The target was an SCP2 domain-containing protein from Actinomycetota: MIEDILKQFKSNLTDKNIDLSSIYFEITDIDKTFNLDSCVQINSSIEDGKFLKFKISTENLLLIVKGKKHPEDLLFNEKVKISGDISILAP

The starting binder was a nanobody, numbered sequentially along its chain: DVQLVESGGGLVQAGGSLRLSCAASGFTFSYYADYWGRQAPGKGREWVSGISGRTGKTAYASSVKGRFTISRDNAKNTLYLQMNNLKPEDTALYYCVKGEYDGSGYYFGRLARLYWGQGTQVTVSS

The predicted pose of the binder on its target:
């Protein structure tokens, strides 16, 4: 389930200063969007304001979580798309 | 001691071209990915393009793909963004950004540490 994959992703993060409630994953093979902090699917759109969204397939998200692929490698192979405010990743 | 200084912005008519530069200093080796980001008035900092320090591969936001080209001159420690067929919606303050790798090329879901400059303004008139 996507929720369990996201729970493992969240537990793997080493940087604790990031606002996870502003981070979302759009899962392309099921066309559903999840909040990273809650790990739960959202029912409304994310539009304006301070959010950061990663558009990625279930398979590729699982590769990140299992430590098989770094997210930037997926970015540079066009397997993940970024939208929103990248300053959310700032220190 | 990391410094990133952007230049090359300006006013250009729609359909025109600009080339942005970003001079970097304080780095010993390029274990970083280099990015361009932009911020339009009232909006967040949008990711625009990146080039991997590890592999040299490039990626683009869908809104600029086919019109913008990122490149890097390692001898000059300079990142470039060639912007062609500019549109009014490309109007923004453009930042160069470096994302730090840990040197292994592999990291548990780490969201990259980012360094960025002050930005250079691009204004595209219709």

All structures and changes in binding described here were computed, not measured.

The first mutant was K57T/Y101F/L111G. In the starting binder, K57 of CDR2 hydrogen-bonded to target N77. In CDR3, Y101 lay against target H70 and E72, hydrogen-bonding to the latter, and L111 touched target I18 and L89. Together, the mutations were predicted to be detrimental to binding. The mutant could not be placed reliably on the target. Losing hydrogen bonds or hydrophobic contact may have been responsible, but the effects could not be separated, and the starting design remained the baseline.

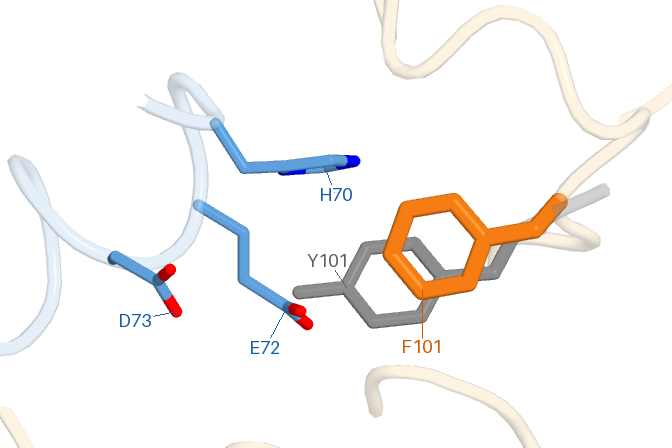
Y101F near target H70, E72 and D73, with the old side chain in gray, the new in orange and target residues in blue. Here and below, any dashes link polar atoms that lie close in one sampled model; the text counts only contacts that most of the models share.

R110P replaced a CDR3 arginine that only grazed target T14. In the model, this mutation left binding about as it was. The proline found no consistent partner, while binder Y101 lost its packing and hydrogen bond with target E72, and binder R45 gained contact with target S87. The arginine appeared dispensable, but the baseline was kept.

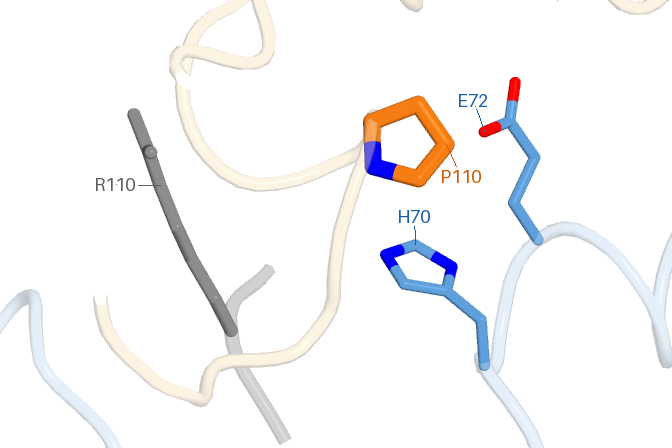
R110P overlaid with the baseline, near target H70 and E72.

S52N/G109F changed a CDR2 serine that rested on target F76 and a CDR3 glycine that brushed target L13. Predicted binding after these mutations was about the same. The binder shifted, with N52 still on target F76 and F109 reaching target L89. This added hydrophobic contact brought no evident net gain, and the mutant was set aside.

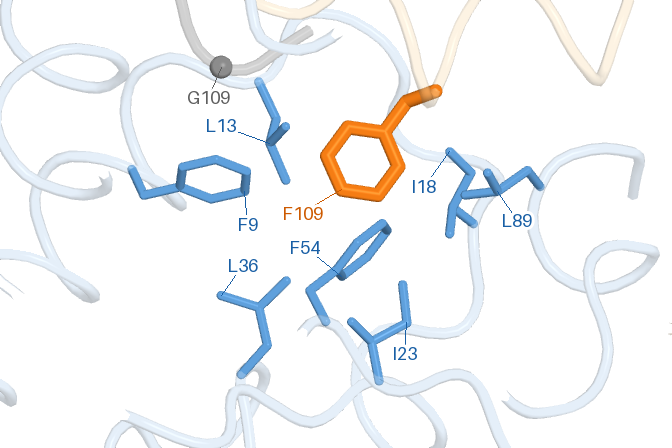
G109F overlaid with the baseline, among target F9, L13, I18, F54 and L89.

G109F/R110P combined the mutations at the neighbouring CDR3 positions that had only marginal contact with target L13 and T14. Introducing the pair raised the binder's predicted affinity. The binder moved so that F109 met target F54 and L89, P110 also met target F54, and R45 touched target S87. Since neither R110P alone nor G109F alongside S52N had helped, the two probably cooperated, perhaps because proline constrained the loop in a shape that presented the phenyl ring to the hydrophobic surface. This mutant became the baseline.

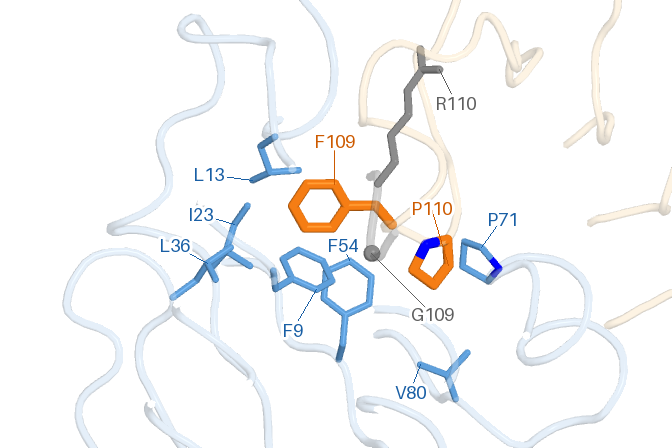
G109F/R110P overlaid with the preceding baseline, near target F9, L13, F54 and P71.

S52G removed the small CDR2 side chain lying against target F76. The resulting binder was a far weaker predicted hit than the baseline, and no dependable model of the complex emerged. Glycine may have both left a gap beside the aromatic ring and made CDR2 too flexible to hold its shape.

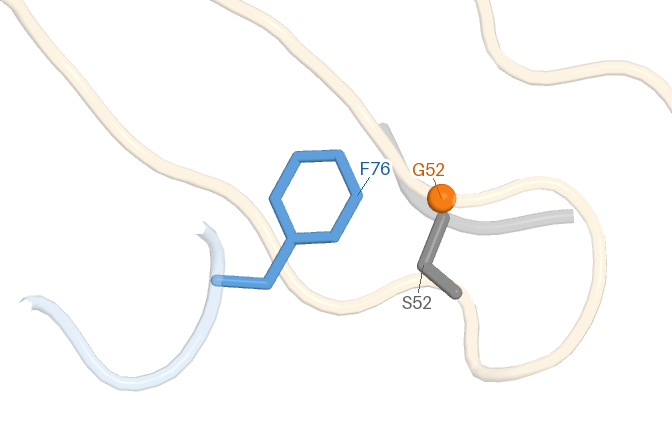
S52G beside target F76.

A112H altered a CDR3 alanine with no persistent target contact. Applied to the baseline, it was predicted to be beneficial for binding. The histidine had no steady partner either, although binder F109 gained contact with target I18. An indirect effect on the loop was plausible, but the contacts at position 112 did not explain the gain. A112H was carried forward.

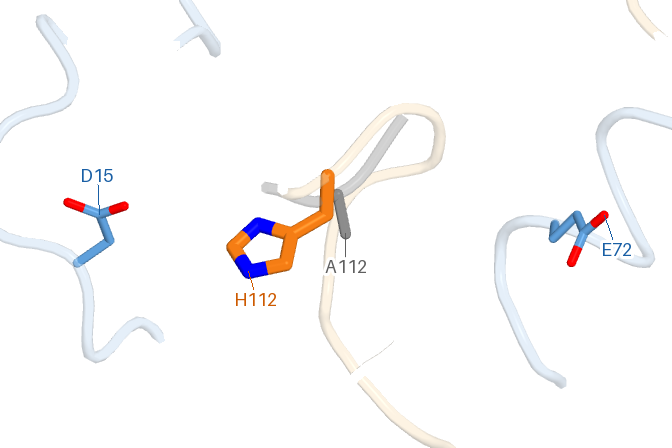
A112H with target D15 and E72.

F109Q replaced a ring that by now sat among target F9, L13, I18, I23, L36, F54 and L89. This CDR3 mutation weakened modelled binding. In a shifted pose, Q109 hydrogen-bonded to target T14 and made a backbone hydrogen bond with target H70, while binder Y106 bonded to target H70 and E72. However, binder F108 left target F9 and N12, and binder P110 left target F54. The new polar contacts apparently could not make up for vacating a hydrophobic pocket, so F109 stayed.

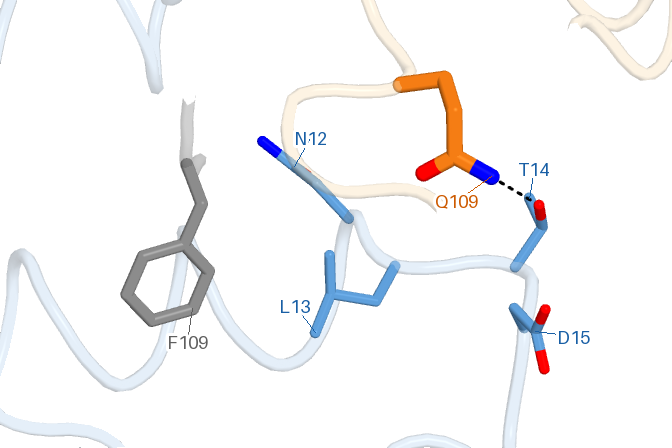
F109Q overlaid with the baseline, near target N12, L13, T14 and D15.

S52W/R54H changed the CDR2 serine on target F76 and the arginine that formed a salt bridge with target D73. Computed binding after these mutations was far weaker, and the binder's position was uncertain. Tryptophan may have been too large for the site, and the shorter, mostly neutral histidine was unlikely to preserve the salt bridge. Either could have accounted for the loss.

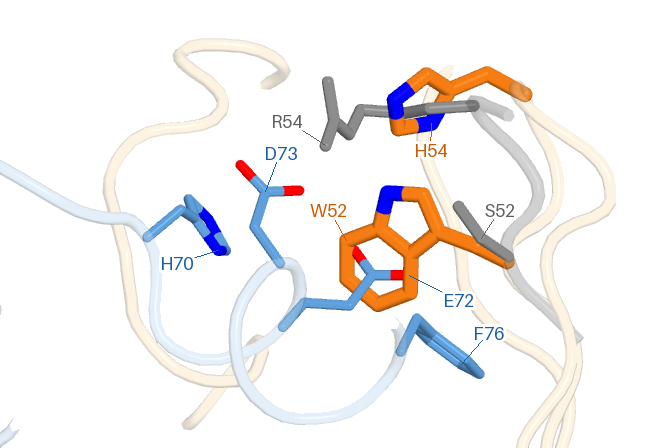
S52W/R54H laid onto the baseline pose, near target H70, E72, D73 and F76.

Y106R/F109N/P110R altered CDR3, where Y106 touched target G67 and hydrogen-bonded to its backbone, F109 filled the hydrophobic pocket, and P110 lay against target F54, P71, L75 and I82. Introducing these mutations greatly lowered predicted affinity. R106 had no stable partner, N109 touched target N12, and R110 merely skimmed target L13 and T14. Binder L111 also lost target I82 and I86. Placing polar side chains at the nonpolar sites 109 and 110 was the likeliest cause, though no mutation was isolated.

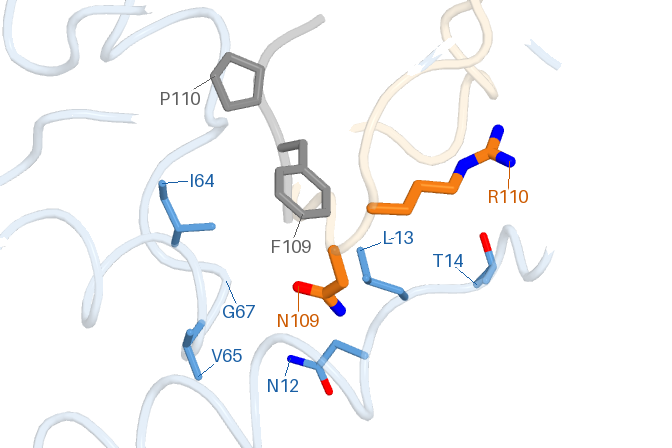
F109N/P110R overlaid with the baseline, near target N12, L13, T14 and V65.

In T58Y/A59W/F109Y, the original T58 scarcely reached target F76, A59 packed against that ring, and F109 occupied the pocket. This mutant was predicted to be a much weaker hit than the baseline. It gave no trustworthy pose from which to read contacts. Tryptophan might have crowded target F76, or the hydroxyl of binder Y109 might have been costly to bury among nonpolar residues.

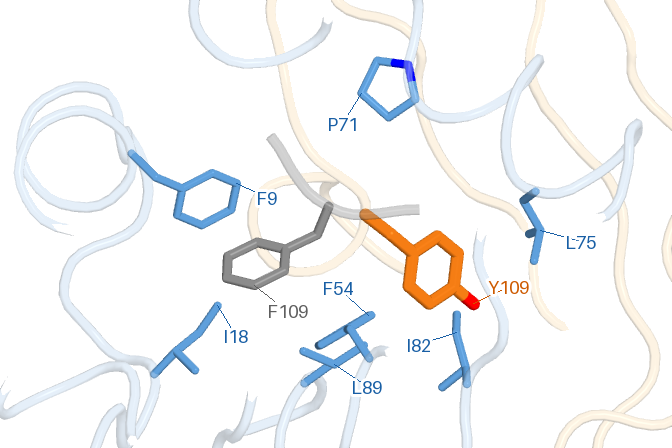
F109Y among target F9, I18, F54, L75 and L89.

G50Y/I51V/A59W fell entirely within CDR2, where G50 and I51 lay at the fringe of target F76 and A59 touched it directly. The combination was predicted to be strongly detrimental to binding, and the complex again could not be modelled with confidence. Both mutants containing A59W had fared badly, which suggested limited room around target F76, although the bulk added by G50Y could also have been responsible here.

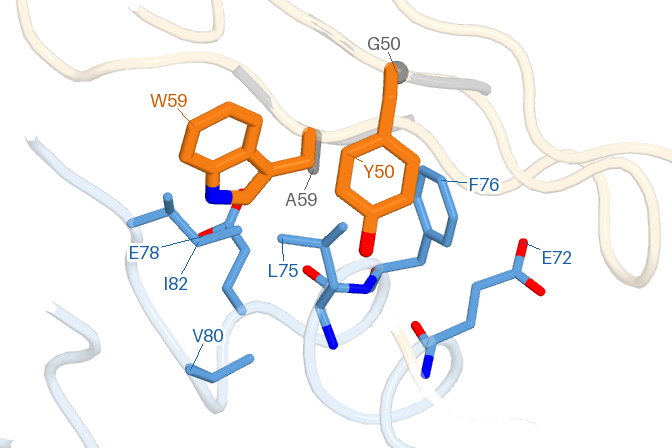
G50Y/A59W laid onto the baseline pose, near target E72, L75, F76 and E78.

L111Y exchanged a leucine that contacted target I82 and I86. This single CDR3 mutation weakened predicted binding. The tyrosine made no lasting contact, binder F109 lost target L36, and binder P110 lost target F54 and P71. The larger, more polar ring probably did not fit the leucine's place and unsettled the adjacent part of the loop.

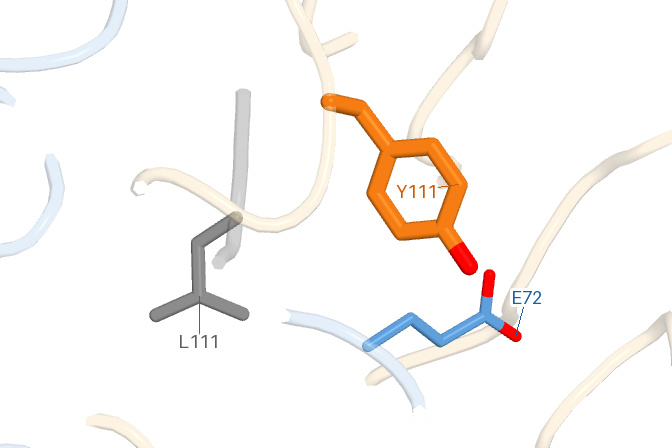
L111Y overlaid with the baseline, near target E72.

F109S put a small polar residue in place of the ring surrounded by target F9, F54, L89 and their hydrophobic neighbours. Binding after this mutation was computed to be weaker. The serine only grazed target L13, while binder P110 lost target P71 and binder L111 lost target I86. A new contact between binder W116 and target A90 evidently did not compensate. As with glutamine, the result suggested that F109 both filled the pocket and helped seat the rest of the loop.

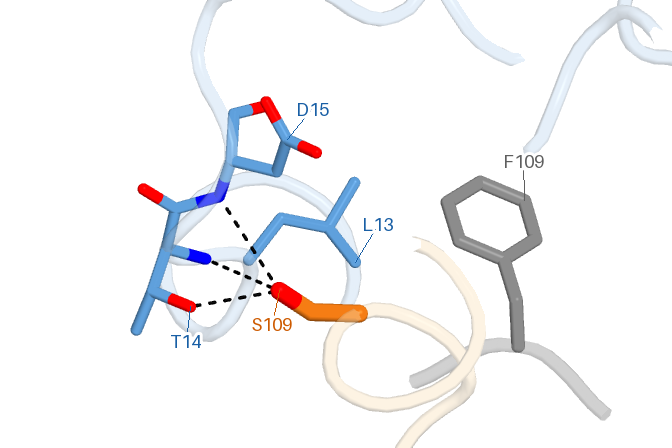
F109S overlaid with the baseline, near target L13, T14 and D15.

Y35I/I51Y changed CDR1 and CDR2. In the baseline model, binder Y35 made only slight contact with target L75 and F76, as did I51 with target F76. Introducing the pair lowered the expected affinity. The new side chains stayed peripheral, I35 by target I86 and Y51 by target F76, but the binder shifted. Its R54 gained a salt bridge with target E72, whereas F108 lost target N12 and F109 lost target F9 and L13. The cost may therefore have come from displacing CDR3, and the baseline was unchanged.

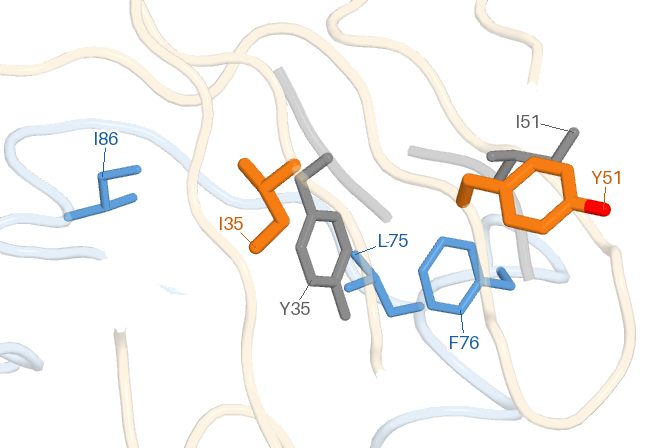
Y35I/I51Y with target L75, F76 and I86.

G105S/Y106R/R113K changed residues on either side of the hydrophobic stretch of CDR3. G105 had brushed target H70, Y106 had touched target G67 and bonded to its backbone, and R113 had no regular partner. The mutant was a stronger predicted hit than the baseline and replaced it. R106 hydrogen-bonded to the backbone of target V65, and binder L111 gained a backbone hydrogen bond with target E72, while S105 and K113 made no steady contact. Arginine's long, flexible side chain may have suited an exposed backbone carbonyl, but the gain could not be assigned to one mutation. Its earlier poor showing had come alongside mutations at 109 and 110.

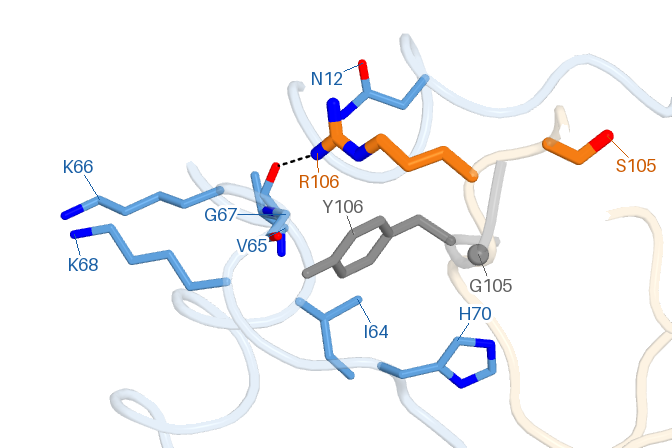
G105S/Y106R near target V65, K66, G67 and H70.

S52N, now on its own, replaced the serine against target F76. Applied to this binder, it was predicted to be roughly neutral for binding and was not retained. Asparagine kept the same contact, suggesting that a compact side chain sufficed here and that the serine hydroxyl itself was not essential.

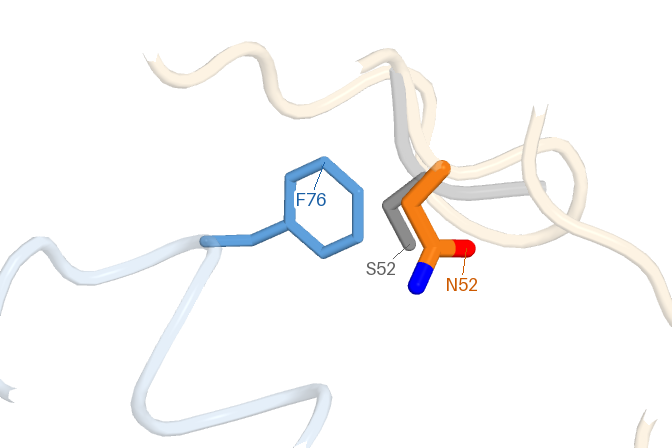
S52N beside target F76.

A33V/P110F enlarged a CDR1 alanine on target F76 and the CDR3 proline lodged among target F54, P71, L75 and I82. These mutations sharply weakened modelled binding. The pose changed, with V33 touching target E72 and F76, and F110 moving to target L89. Binder Y35 lost its hydrogen bond to target E72, and binder Y107 moved from target H70 to target N12 and L13. Added hydrophobic bulk seemed no substitute for proline's compact ring and backbone constraint, although the valine may also have contributed.

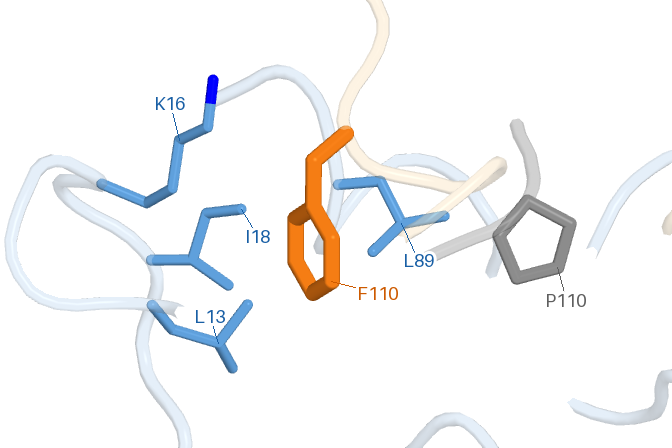
P110F overlaid with the baseline, near target L13, K16, I18 and L89.

The best design overall carried G105S/Y106R/G109F/R110P/A112H/R113K, all in CDR3. It was predicted to bind far better than the starting nanobody, with moderate confidence in the modelled interface.

Its sequence was: DVQLVESGGGLVQAGGSLRLSCAASGFTFSYYADYWGRQAPGKGREWVSGISGRTGKTAYASSVKGRFTISRDNAKNTLYLQMNNLKPEDTALYYCVKGEYDGSSRYFFPLHKLYWGQGTQVTVSS

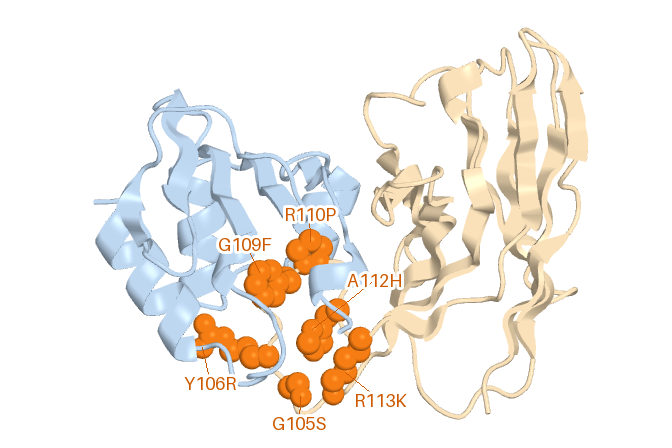
The whole final complex, with the target in pale blue, the binder in pale orange and side chains that differ from the start as orange spheres.

Taken together, the predictions favored a binder that laid a well-shaped hydrophobic CDR3 segment into the target's nonpolar surface. Phenylalanine at 109 filled the pocket lined by target F9, L13, I18, I23, L36, F54 and L89, and it helped when paired with proline at 110. Leucine at 111 covered target I82 and I86, and binder F108 extended the contact to target N12 and I64. Histidine at 112 and the set of S105, R106 and K113 were also favored, for less certain reasons.

Around target F76, the predictions favored keeping small side chains: alanine at binder positions 33 and 59, and serine or asparagine at 52. Polar contacts bordered this patch, from binder Y35, R54, K57 and K65 to target E72, D73, N77 and E78, respectively, while framework residues R45, W47 and W116 gathered around target I86. The models disfavored polar replacements for F109, tyrosine at 111 and glycine at 52, as well as every combination that added bulk beside target F76. New hydrogen bonds or salt bridges did not rescue predicted binding when the hydrophobic loop lost its seat.